# Swapping side chains on a minibinder for a fungal phosphatase

The target, a Mucoromycotina protein-tyrosine phosphatase or one domain of it: MPGLPPLIPPFRFAAVEDNVFRGGFPKLRNLRFIKRLHLKTLLSLTPDPLPEEIQQFCNEQDITMIHLKVDKMKEDNIPLTYTRTIVAIQTIIDPTNLPIYIHCLDGSDVIGLVVGCLRKLEMWNTSSAMGEYLR

The starting minibinder, 77 residues long: PSPEERERRRRTRIFMNRVKADARRSLAAAPPEDKPQLRRFLGDFERVPADPTPAQFDRFHANAIKYYVFLAFAAMR

Predicted starting complex, target first:
């Protein structure tokens, strides 16, 4: 009997911090992998909302879908506005949204901007007495 | 004060001092067009007391988010 198919992460998938993940647009082949993250929230920084098949998966797994519309990149401009970037960061640092997967179309420029800001803030979203999160 | 409260005050002080130090460096190095907004951020940070109330810290933290996003967008130019 053949074994189970391999778990396939989304393109450019990475952990930013405990319970904070980033990557490219989730595809059907990624869903077995994504299920193992036990996500509370999926944050989409994309032109369009998730396709129906991915929405059904999220509903089945009780994953909250948040869509912040961004246009496709043009002329080397990152298509994320100042205000929407602030909203994205506020969403990610709110612990009630964790674990969270943050994605765009290809997992690169838009997410890089957001992650860069999070690094400077050192993920201050955890207000517990545990100092390890502040390193 | 509880051990948890002492640790929270320590983390708050370290974070606020780091952000202010960063903002001072950014202001010194910034091109002329960015200096007015950076002066405003730094002024807002410096008006918050060293031992802030939770509400005062929330305002500092909200401004720190705006500050780091401002820097990211400025760097793309």
């Amino acid at each position: 009997m053949p074994g189970l198919p391999p778990l396939i992460p989304p393109f450019r998938f990475a952990a930013v911090e405990d319970n904070v993940f980033r990557g490219g647009f989730p595809k059907l082949r990624n869903l077995r992998f994504i299920k193992r993250l036990h996500l509370k929230t999926l944050l989409s920084l994309t032109p369009d909302p998730l396709p129906e098949e991915i929405q059904q998966f999220c509903n089945e797994q009780d994953i909250t879908m948040i869509h912040l519309k961004v246009d496709k990149m043009k002329e080397d401009n990152i298509p994320l506005t100042y205000t929407r970037t602030i909203v994205a960061i506020q969403t990610i640092i709110d612990p009630t949204n964790l674990p969270i997967y943050i994605h765009c179309l290809d997992g690169s420029d838009v997410i890089g901007l957001v992650v860069g800001c999070l690094r400077k803030l050192e993920m201050w979203n955890t207000s517990s007495a545990m100092g390890e999160y502040l390193r | 004060p509880s051990p948890e409260e002492r640790e929270r005050r320590r983390r708050t002080r370290i974070f606020m001092n780091r952000v202010k130090a960063d903002a001072r460096r950014s202001l010194a190095a910034a091109p002329p067009e960015d200096k007015p907004q950076l002066r405003r951020f730094l002024g807002d940070f410096e008006r918050v007391p060293a031992d802030p109330t939770p509400a005062q810290f929330d305002r500092f933290h909200a401004n720190a988010i705006k500050y780091y996003v401002f820097l990211a967008f400025a760097a793309m130019r």

The site is largely hydrophobic. The binder's third helix lays Ile65, Val69 and Phe73 across a target patch that includes Tyr82, Ile86, Leu113 and Leu121, while its first helix brings Phe15 and Arg18 up to target residues 120–122.

All structures and outcomes here are computed, not measured. Each mutant is built from and compared with the reference, the best design so far.

## Arg11→Leu and Phe41→Ser

Arg11 in helix 1 grazes target Thr126, and Phe41 in helix 2 grazes target Tyr82. What happens when both change?

Prediction: The modelled interface deteriorates. The binder shifts, and Leu11 settles against target Met130. Either swap could be responsible.

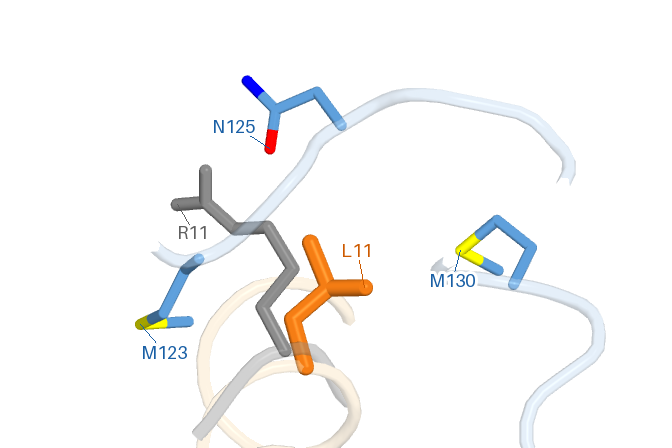
Arg11→Leu near target Met123, Asn125 and Met130, with the old binder overlaid on the new pose (old side chain gray, new orange, target residues blue). Only one of the repeated predictions is pictured each time, with dashes for its possible hydrogen bonds; only those that persist from model to model count as bonds in the text.

## Pro32→Asp and Gln56→Ala

Neither Pro32 in helix 2 nor Gln56 in helix 3 keeps contact with the target. Do they matter?

Prediction: Binding is expected to stay about the same. The new side chains also sit clear of the target, which probably explains the tolerance.

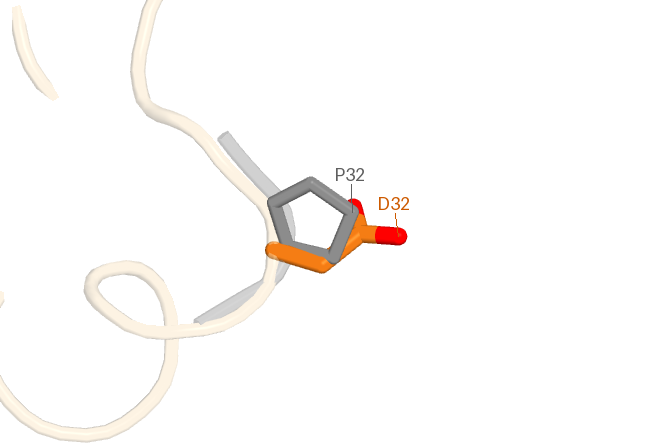
Pro32→Asp, with no target residue near enough to draw.

## Arg11→His and Ala64→Met

Arg11 brushes target Thr126, while Ala64 in helix 3 just reaches target Leu121. How do histidine and a longer hydrophobic side chain fare?

Prediction: The pair is expected to reduce affinity sharply. Met64 presses against Leu121, but the binder moves and its Arg18 loses a hydrogen bond to the backbone of target Lys120. Crowding at position 64 is one possible cause.

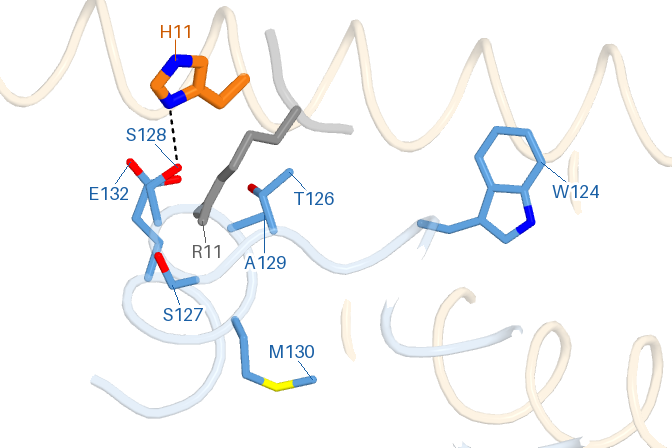
Arg11→His near target Trp124, Thr126 and Glu132.

## Arg11→Thr and Arg18→Asn

Arg11 has only its light touch on target Thr126, but Arg18 bonds to the target's Lys120 backbone and leans on Glu122. Can helix 1 spare these arginines?

Prediction: This mutant is less likely to bind, by the model. In a shifted pose, Thr11 meets target Ser128 and Asn18 meets target Trp124. The shorter, neutral residues may lack useful reach or charge.

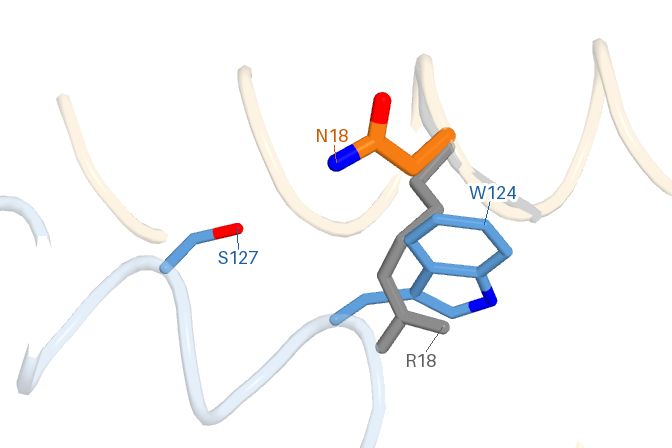
Arg18→Asn near target Trp124 and Ser127, with the old binder overlaid on the new pose.

## Glu7→Tyr and Phe73→Asn

Glu7 in helix 1 has no steady partner, while Phe73 nestles among target Leu80, Thr81, Tyr82, Thr85 and Leu113. What if one ring is added and another removed?

Prediction: The modelled interface deteriorates badly. Tyr7 finds target Tyr133, but Asn73 only skims Tyr82 and Leu113. A small polar amide probably cannot fill the greasy space that phenylalanine leaves.

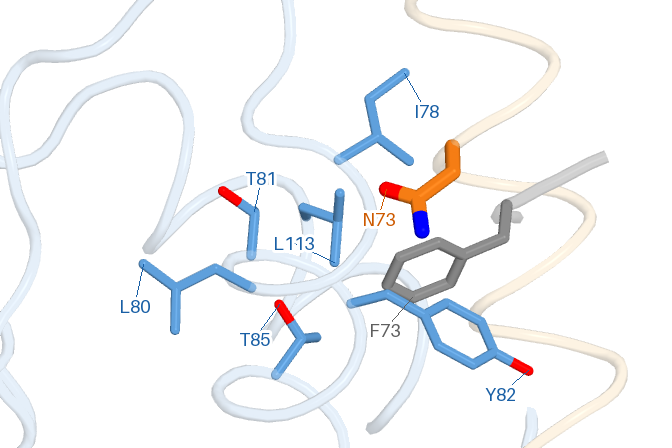
Phe73→Asn among target Ile78, Leu80, Thr81, Tyr82, Thr85 and Leu113.

## Glu4→Pro and Arg11→Lys

Glu4, early in helix 1, makes no lasting contact, and Arg11 grazes target Thr126. What do proline and a different positive side chain do?

Prediction: Computed binding is essentially unchanged. The pose shifts, with Lys11 brushing target Trp124. Keeping the charge may help, though the earlier losses at position 11 all involve a second swap.

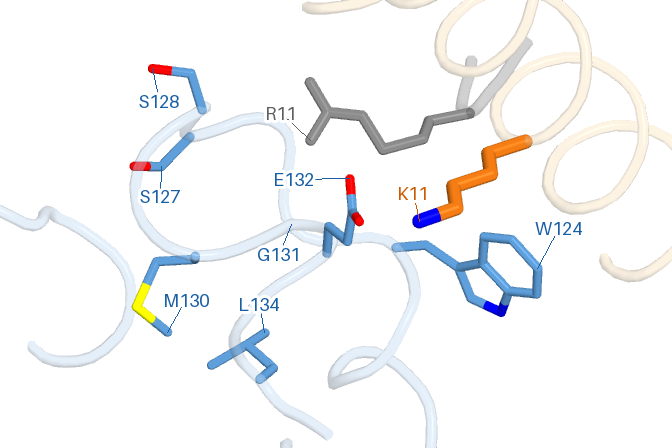
Arg11→Lys near target Trp124, Ser127, Met130 and Glu132.

## Phe57→Glu and Lys66→Trp

In helix 3, Phe57 has no steady target contact, and Lys66 hydrogen-bonds through its backbone to target Tyr82. How does the helix take an acid and a bulky ring?

Prediction: The swaps are predicted to destabilize the complex greatly. Trp66 lies against target Tyr82 and Ile86, yet binder Arg18 loses its hydrogen bond. Losing lysine may hurt, or Glu57 may disturb the binder's own packing.

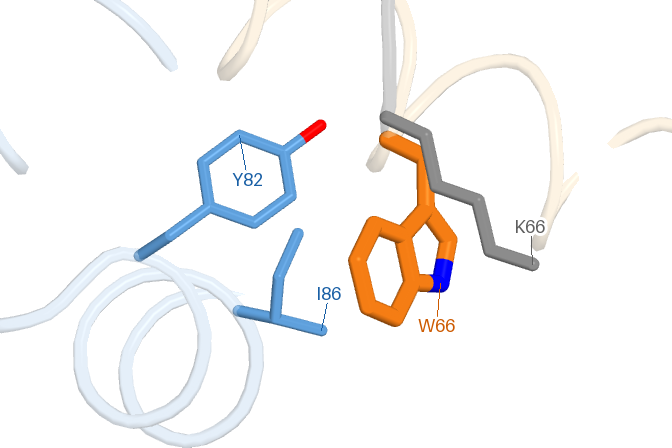
Lys66→Trp beside target Tyr82 and Ile86.

## Phe15→Ile and Phe57→Tyr

Phe15 rests on target Leu121, while Phe57 lies outside the interface. What follows from a branched side chain at one and an added hydroxyl at the other?

Prediction: Modelled binding is much reduced. The binder repositions, with Ile15 on target Asn125 and Met130, Tyr57 on target Leu134, and Arg18's hydrogen bond gone. The Phe15 ring may help seat helix 1, but its effect is not isolated.

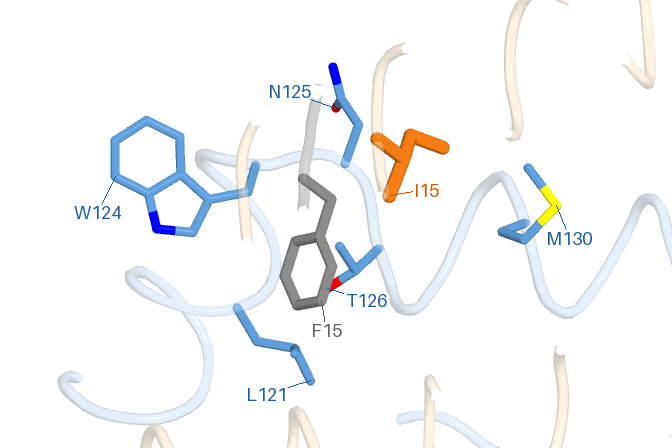
Phe15→Ile near target Leu121, Trp124, Asn125, Thr126 and Met130.

## Asp22→Ser and Tyr68→Ala

Asp22 in helix 1 has no regular partner, and Tyr68 in helix 3 lies against target Lys120 and Leu121. What happens when both shrink?

Prediction: The modelled interface improves, and this mutant becomes the reference. Target Trp124 now contacts binder Ser22, Ala68, Arg18 and Val19, although Arg18 gives up its bond to Lys120. Removing bulk and a charge plausibly lets the tryptophan settle between the two helices.

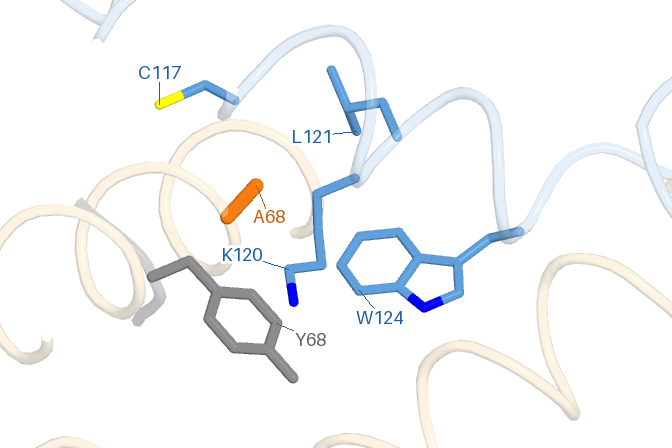
Tyr68→Ala beside target Cys117, Lys120, Leu121 and Trp124.

## Ile14→Arg and Ala72→Pro

Ile14 in helix 1 sits against target Thr126, and Ala72 in helix 3 just reaches target Leu113 and Cys117. How do arginine and proline compare?

Prediction: Together they are expected to enhance affinity, and both join the reference. Arg14 only brushes target Thr126 and Ser127, while Pro72 fits against Leu113 and Cys117. Proline often strains a helix, but its compact nonpolar ring may suit this patch. Neither swap can claim sole credit.

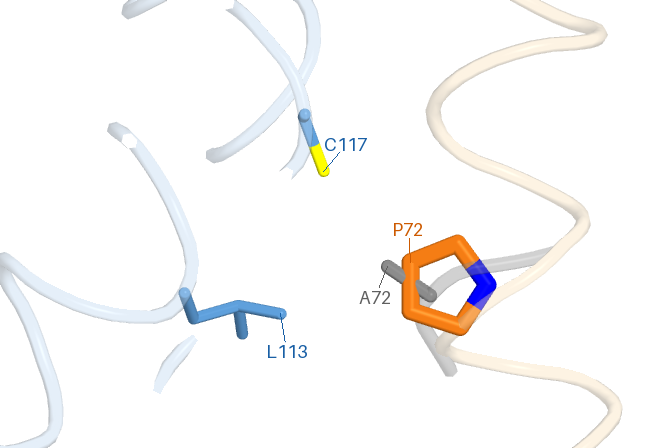
Ala72→Pro beside target Leu113 and Cys117.

## Pro54→Ser and Lys66→Glu

Pro54 begins helix 3, off the interface. Lys66 keeps its backbone bond to target Tyr82 and now also leans on target Ile86. What does a serine plus a charge reversal do?

Prediction: Binding becomes far less likely, by the model, and no reliable pose emerges. Glutamate may be a poor substitute for lysine's long hydrocarbon stem beside Ile86.

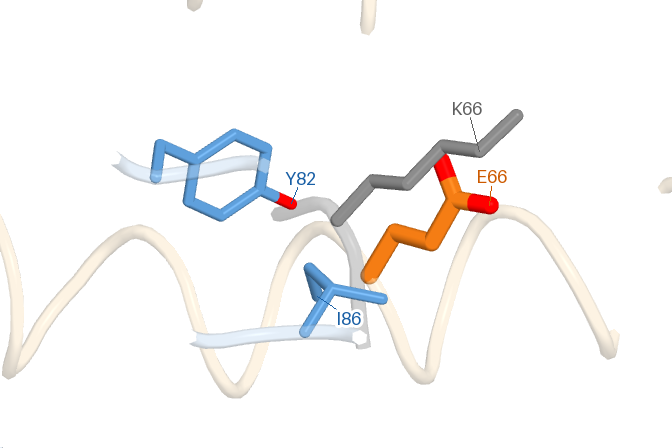
Lys66→Glu beside target Tyr82 and Ile86.

## Thr53→Glu and Tyr67→Phe

Thr53 sits in a loop without a target partner, and Tyr67 in helix 3 touches target Trp124. Does adding a charge and removing a hydroxyl register?

Prediction: The modelled interface holds about level. Phe67 keeps the Trp124 contact, suggesting that the ring suffices. A new hydrogen bond from binder Arg25 to the backbone of target Leu134 brings no clear gain, and the reference stays.

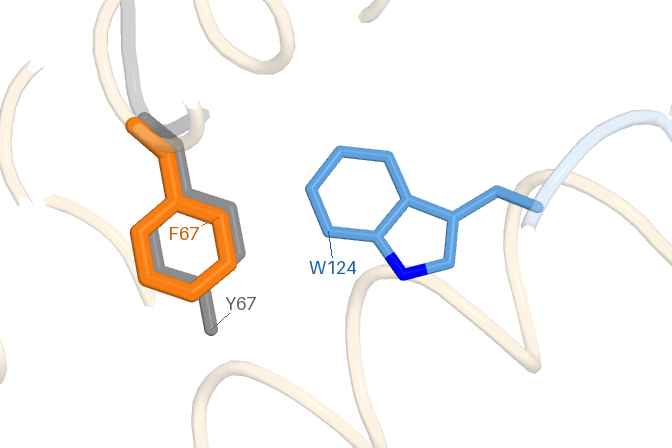
Tyr67→Phe beside target Trp124.

## Phe15→Glu and His61→Leu

Phe15 now lies against target Trp124 and Asn125, while His61 in helix 3 skims target Ile93. What if the first turns acidic and the second hydrophobic?

Prediction: Computed binding is severely reduced, with no dependable placement of the binder. Putting a carboxylate where a ring meets Trp124 seems the likelier cause, though Leu61 may contribute.

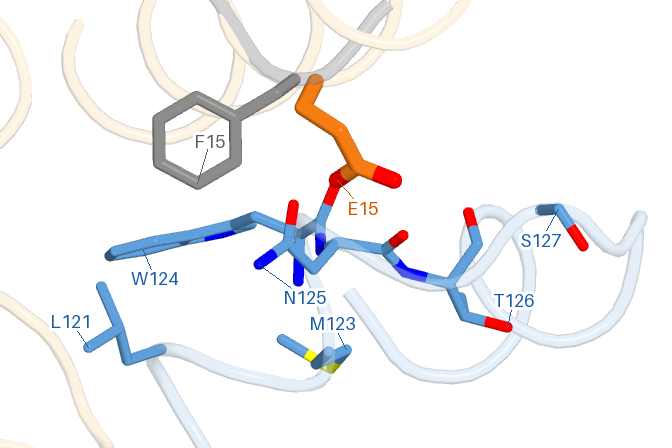
Phe15→Glu overlaid on the reference pose, near target Leu121, Trp124 and Asn125.

## Pro54→Ser and Tyr67→Phe

Pro54 makes no steady target contact, and Tyr67 flanks target Trp124. How do these two familiar swaps behave together?

Prediction: Expected affinity hardly moves, so neither is kept. Phe67 again meets Trp124, and Ser54 stays off the target. Since serine is tolerated here, Lys66→Glu probably accounts for the loss in their shared mutant.

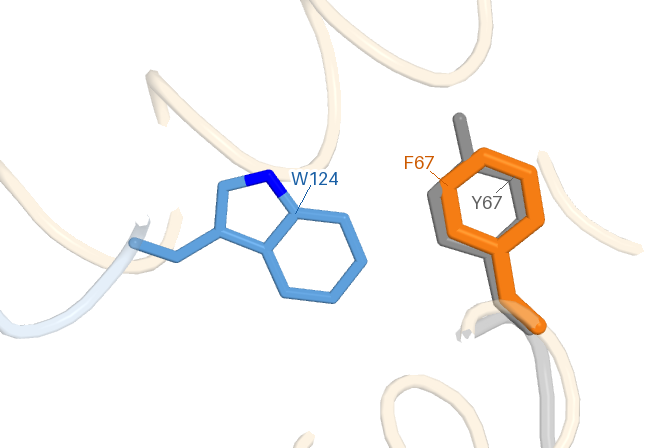
Tyr67→Phe next to target Trp124.

## Arg14→Ile and Phe41→Val

Arg14 lightly touches target Thr126 and Ser127, as Phe41 does target Tyr82. What comes of restoring isoleucine and trimming the ring to valine?

Prediction: The complex is predicted to be strongly destabilized, and its pose is uncertain. Such faint contacts do not explain this. Phe41 may support the binder's fold, since both mutants lacking it lose ground, but Arg14 could matter too.

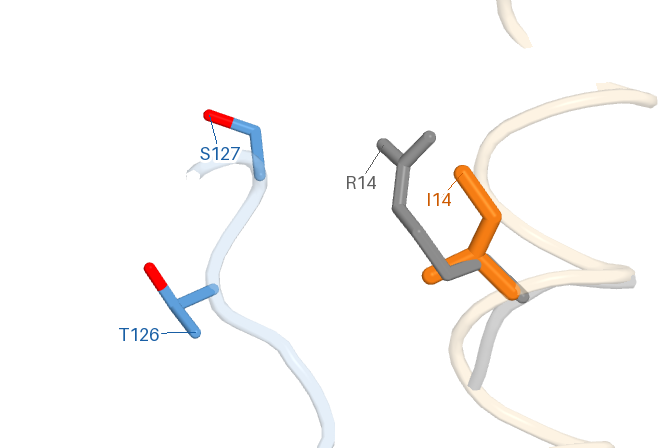
Arg14→Ile overlaid on the reference pose, near target Thr126 and Ser127.

## Val19→Leu and Val69→Glu

Val19 in helix 1 touches target Trp124, and Val69 sits among target Tyr82, Thr85, Ile86 and Cys117. Can one valine grow and the other take a charge?

Prediction: The model finds this mutant much less likely to bind and offers no convincing pose. Burying glutamate in a mostly nonpolar patch is probably costly, and Leu19 might also crowd Trp124.

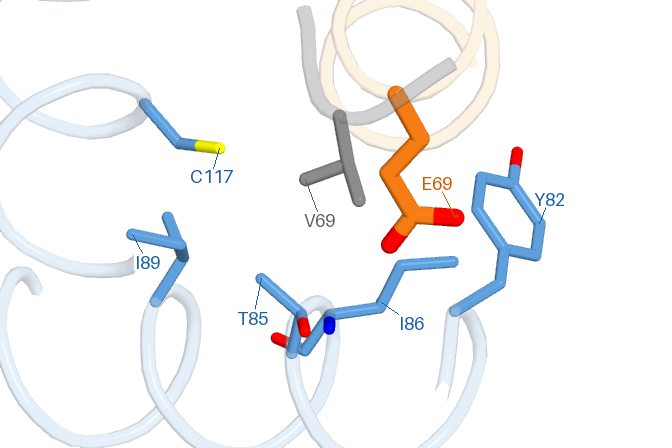
Val69→Glu overlaid on the reference pose, among target Tyr82, Thr85, Ile86, Ile89 and Cys117.

## Tyr67→Thr and Ala68→Val

Both of these helix 3 neighbours contact target Trp124. How do two β-branched residues serve in their place?

Prediction: The modelled interface deteriorates drastically, leaving no trustworthy pose. Threonine removes a ring, valine may intrude on the tryptophan's space, and neither favors a helix. Any of these could contribute.

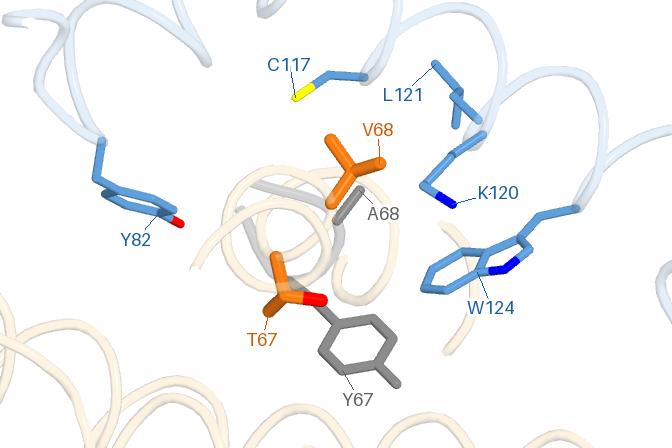
Ala68→Val and Tyr67→Thr near target Tyr82, Cys117, Lys120, Leu121 and Trp124.

## Ala64→Ile and Ile65→Thr

Ala64 grazes target Leu121 and Trp124, while Ile65 rests on target Ile89, Ile93 and Leu121. What if the hydrophobic bulk moves back one position?

Prediction: A large drop in affinity is expected, and the binder cannot be placed with confidence. Thr65 probably covers these aliphatic residues poorly. Ile64 may also crowd the interface, as suspected for methionine.

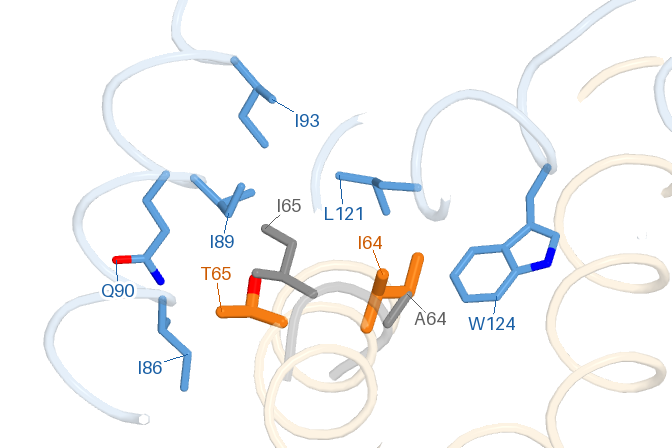
Ile65→Thr and Ala64→Ile overlaid on the reference pose, near target Ile89, Ile93, Leu121 and Trp124.

## His61→Arg and Pro72→Lys

His61 brushes target Ile93, and Pro72 sits against target Leu113 and Cys117. How do two long, positive side chains fare?

Prediction: Modelled binding is reduced. Both retain the same partners, so contacts alone do not explain the loss. Lysine's charge may suit this nonpolar spot less well than proline's ring.

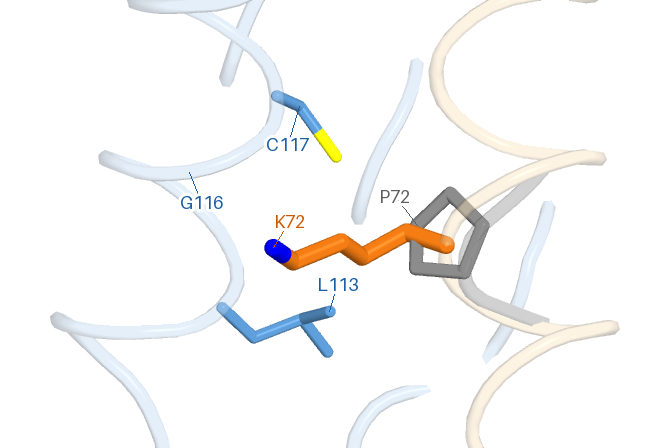
Pro72→Lys beside target Leu113, Gly116 and Cys117.

## Asp22→Ser, Tyr68→Ala, Ile14→Arg and Ala72→Pro together

The best design carries these four swaps: PSPEERERRRRTRRFMNRVKASARRSLAAAPPEDKPQLRRFLGDFERVPADPTPAQFDRFHANAIKYAVFLPFAAMR

Its predicted binding is greatly improved over the start, and its interface is modelled with confidence.

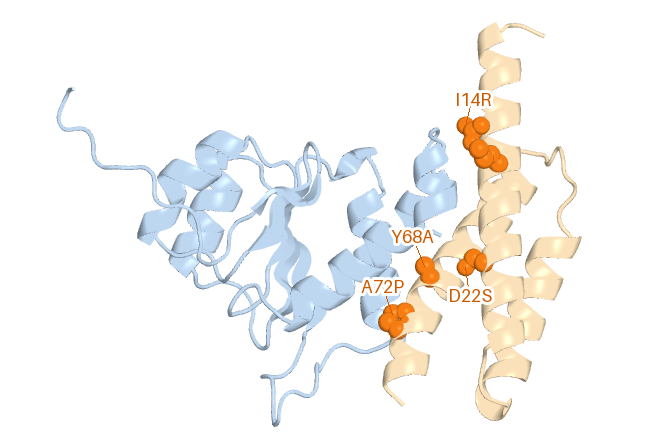
The final complex, with the target pale blue, the binder pale orange and side chains that differ from the start as orange spheres.

## What this target wants

The predictions favor a hydrophobic face on binder helix 3: Ile65 against target Ile89, Ile93 and Leu121, Val69 against target Tyr82 and Ile86, and the Phe73 ring near target Leu80 and Leu113. Compact, nonpolar Pro72 extends that face. Binder Lys66, whose backbone bonds to target Tyr82, appears best left as lysine.

They also favor room around target Trp124. On the binder, that means small residues at 22 and 68, rings at 15 and 67 (tyrosine or phenylalanine at 67), Val19 alongside, and Arg18 hydrogen-bonding to the backbone of target Trp124 and Thr126.

Because the swaps come in pairs, these individual preferences are inferences. Still, the predictions argue against polar or charged residues at binder positions 65, 69, 72 and 73, extra bulk at 64 or 68, and removing the rings at 15, 41 or 67.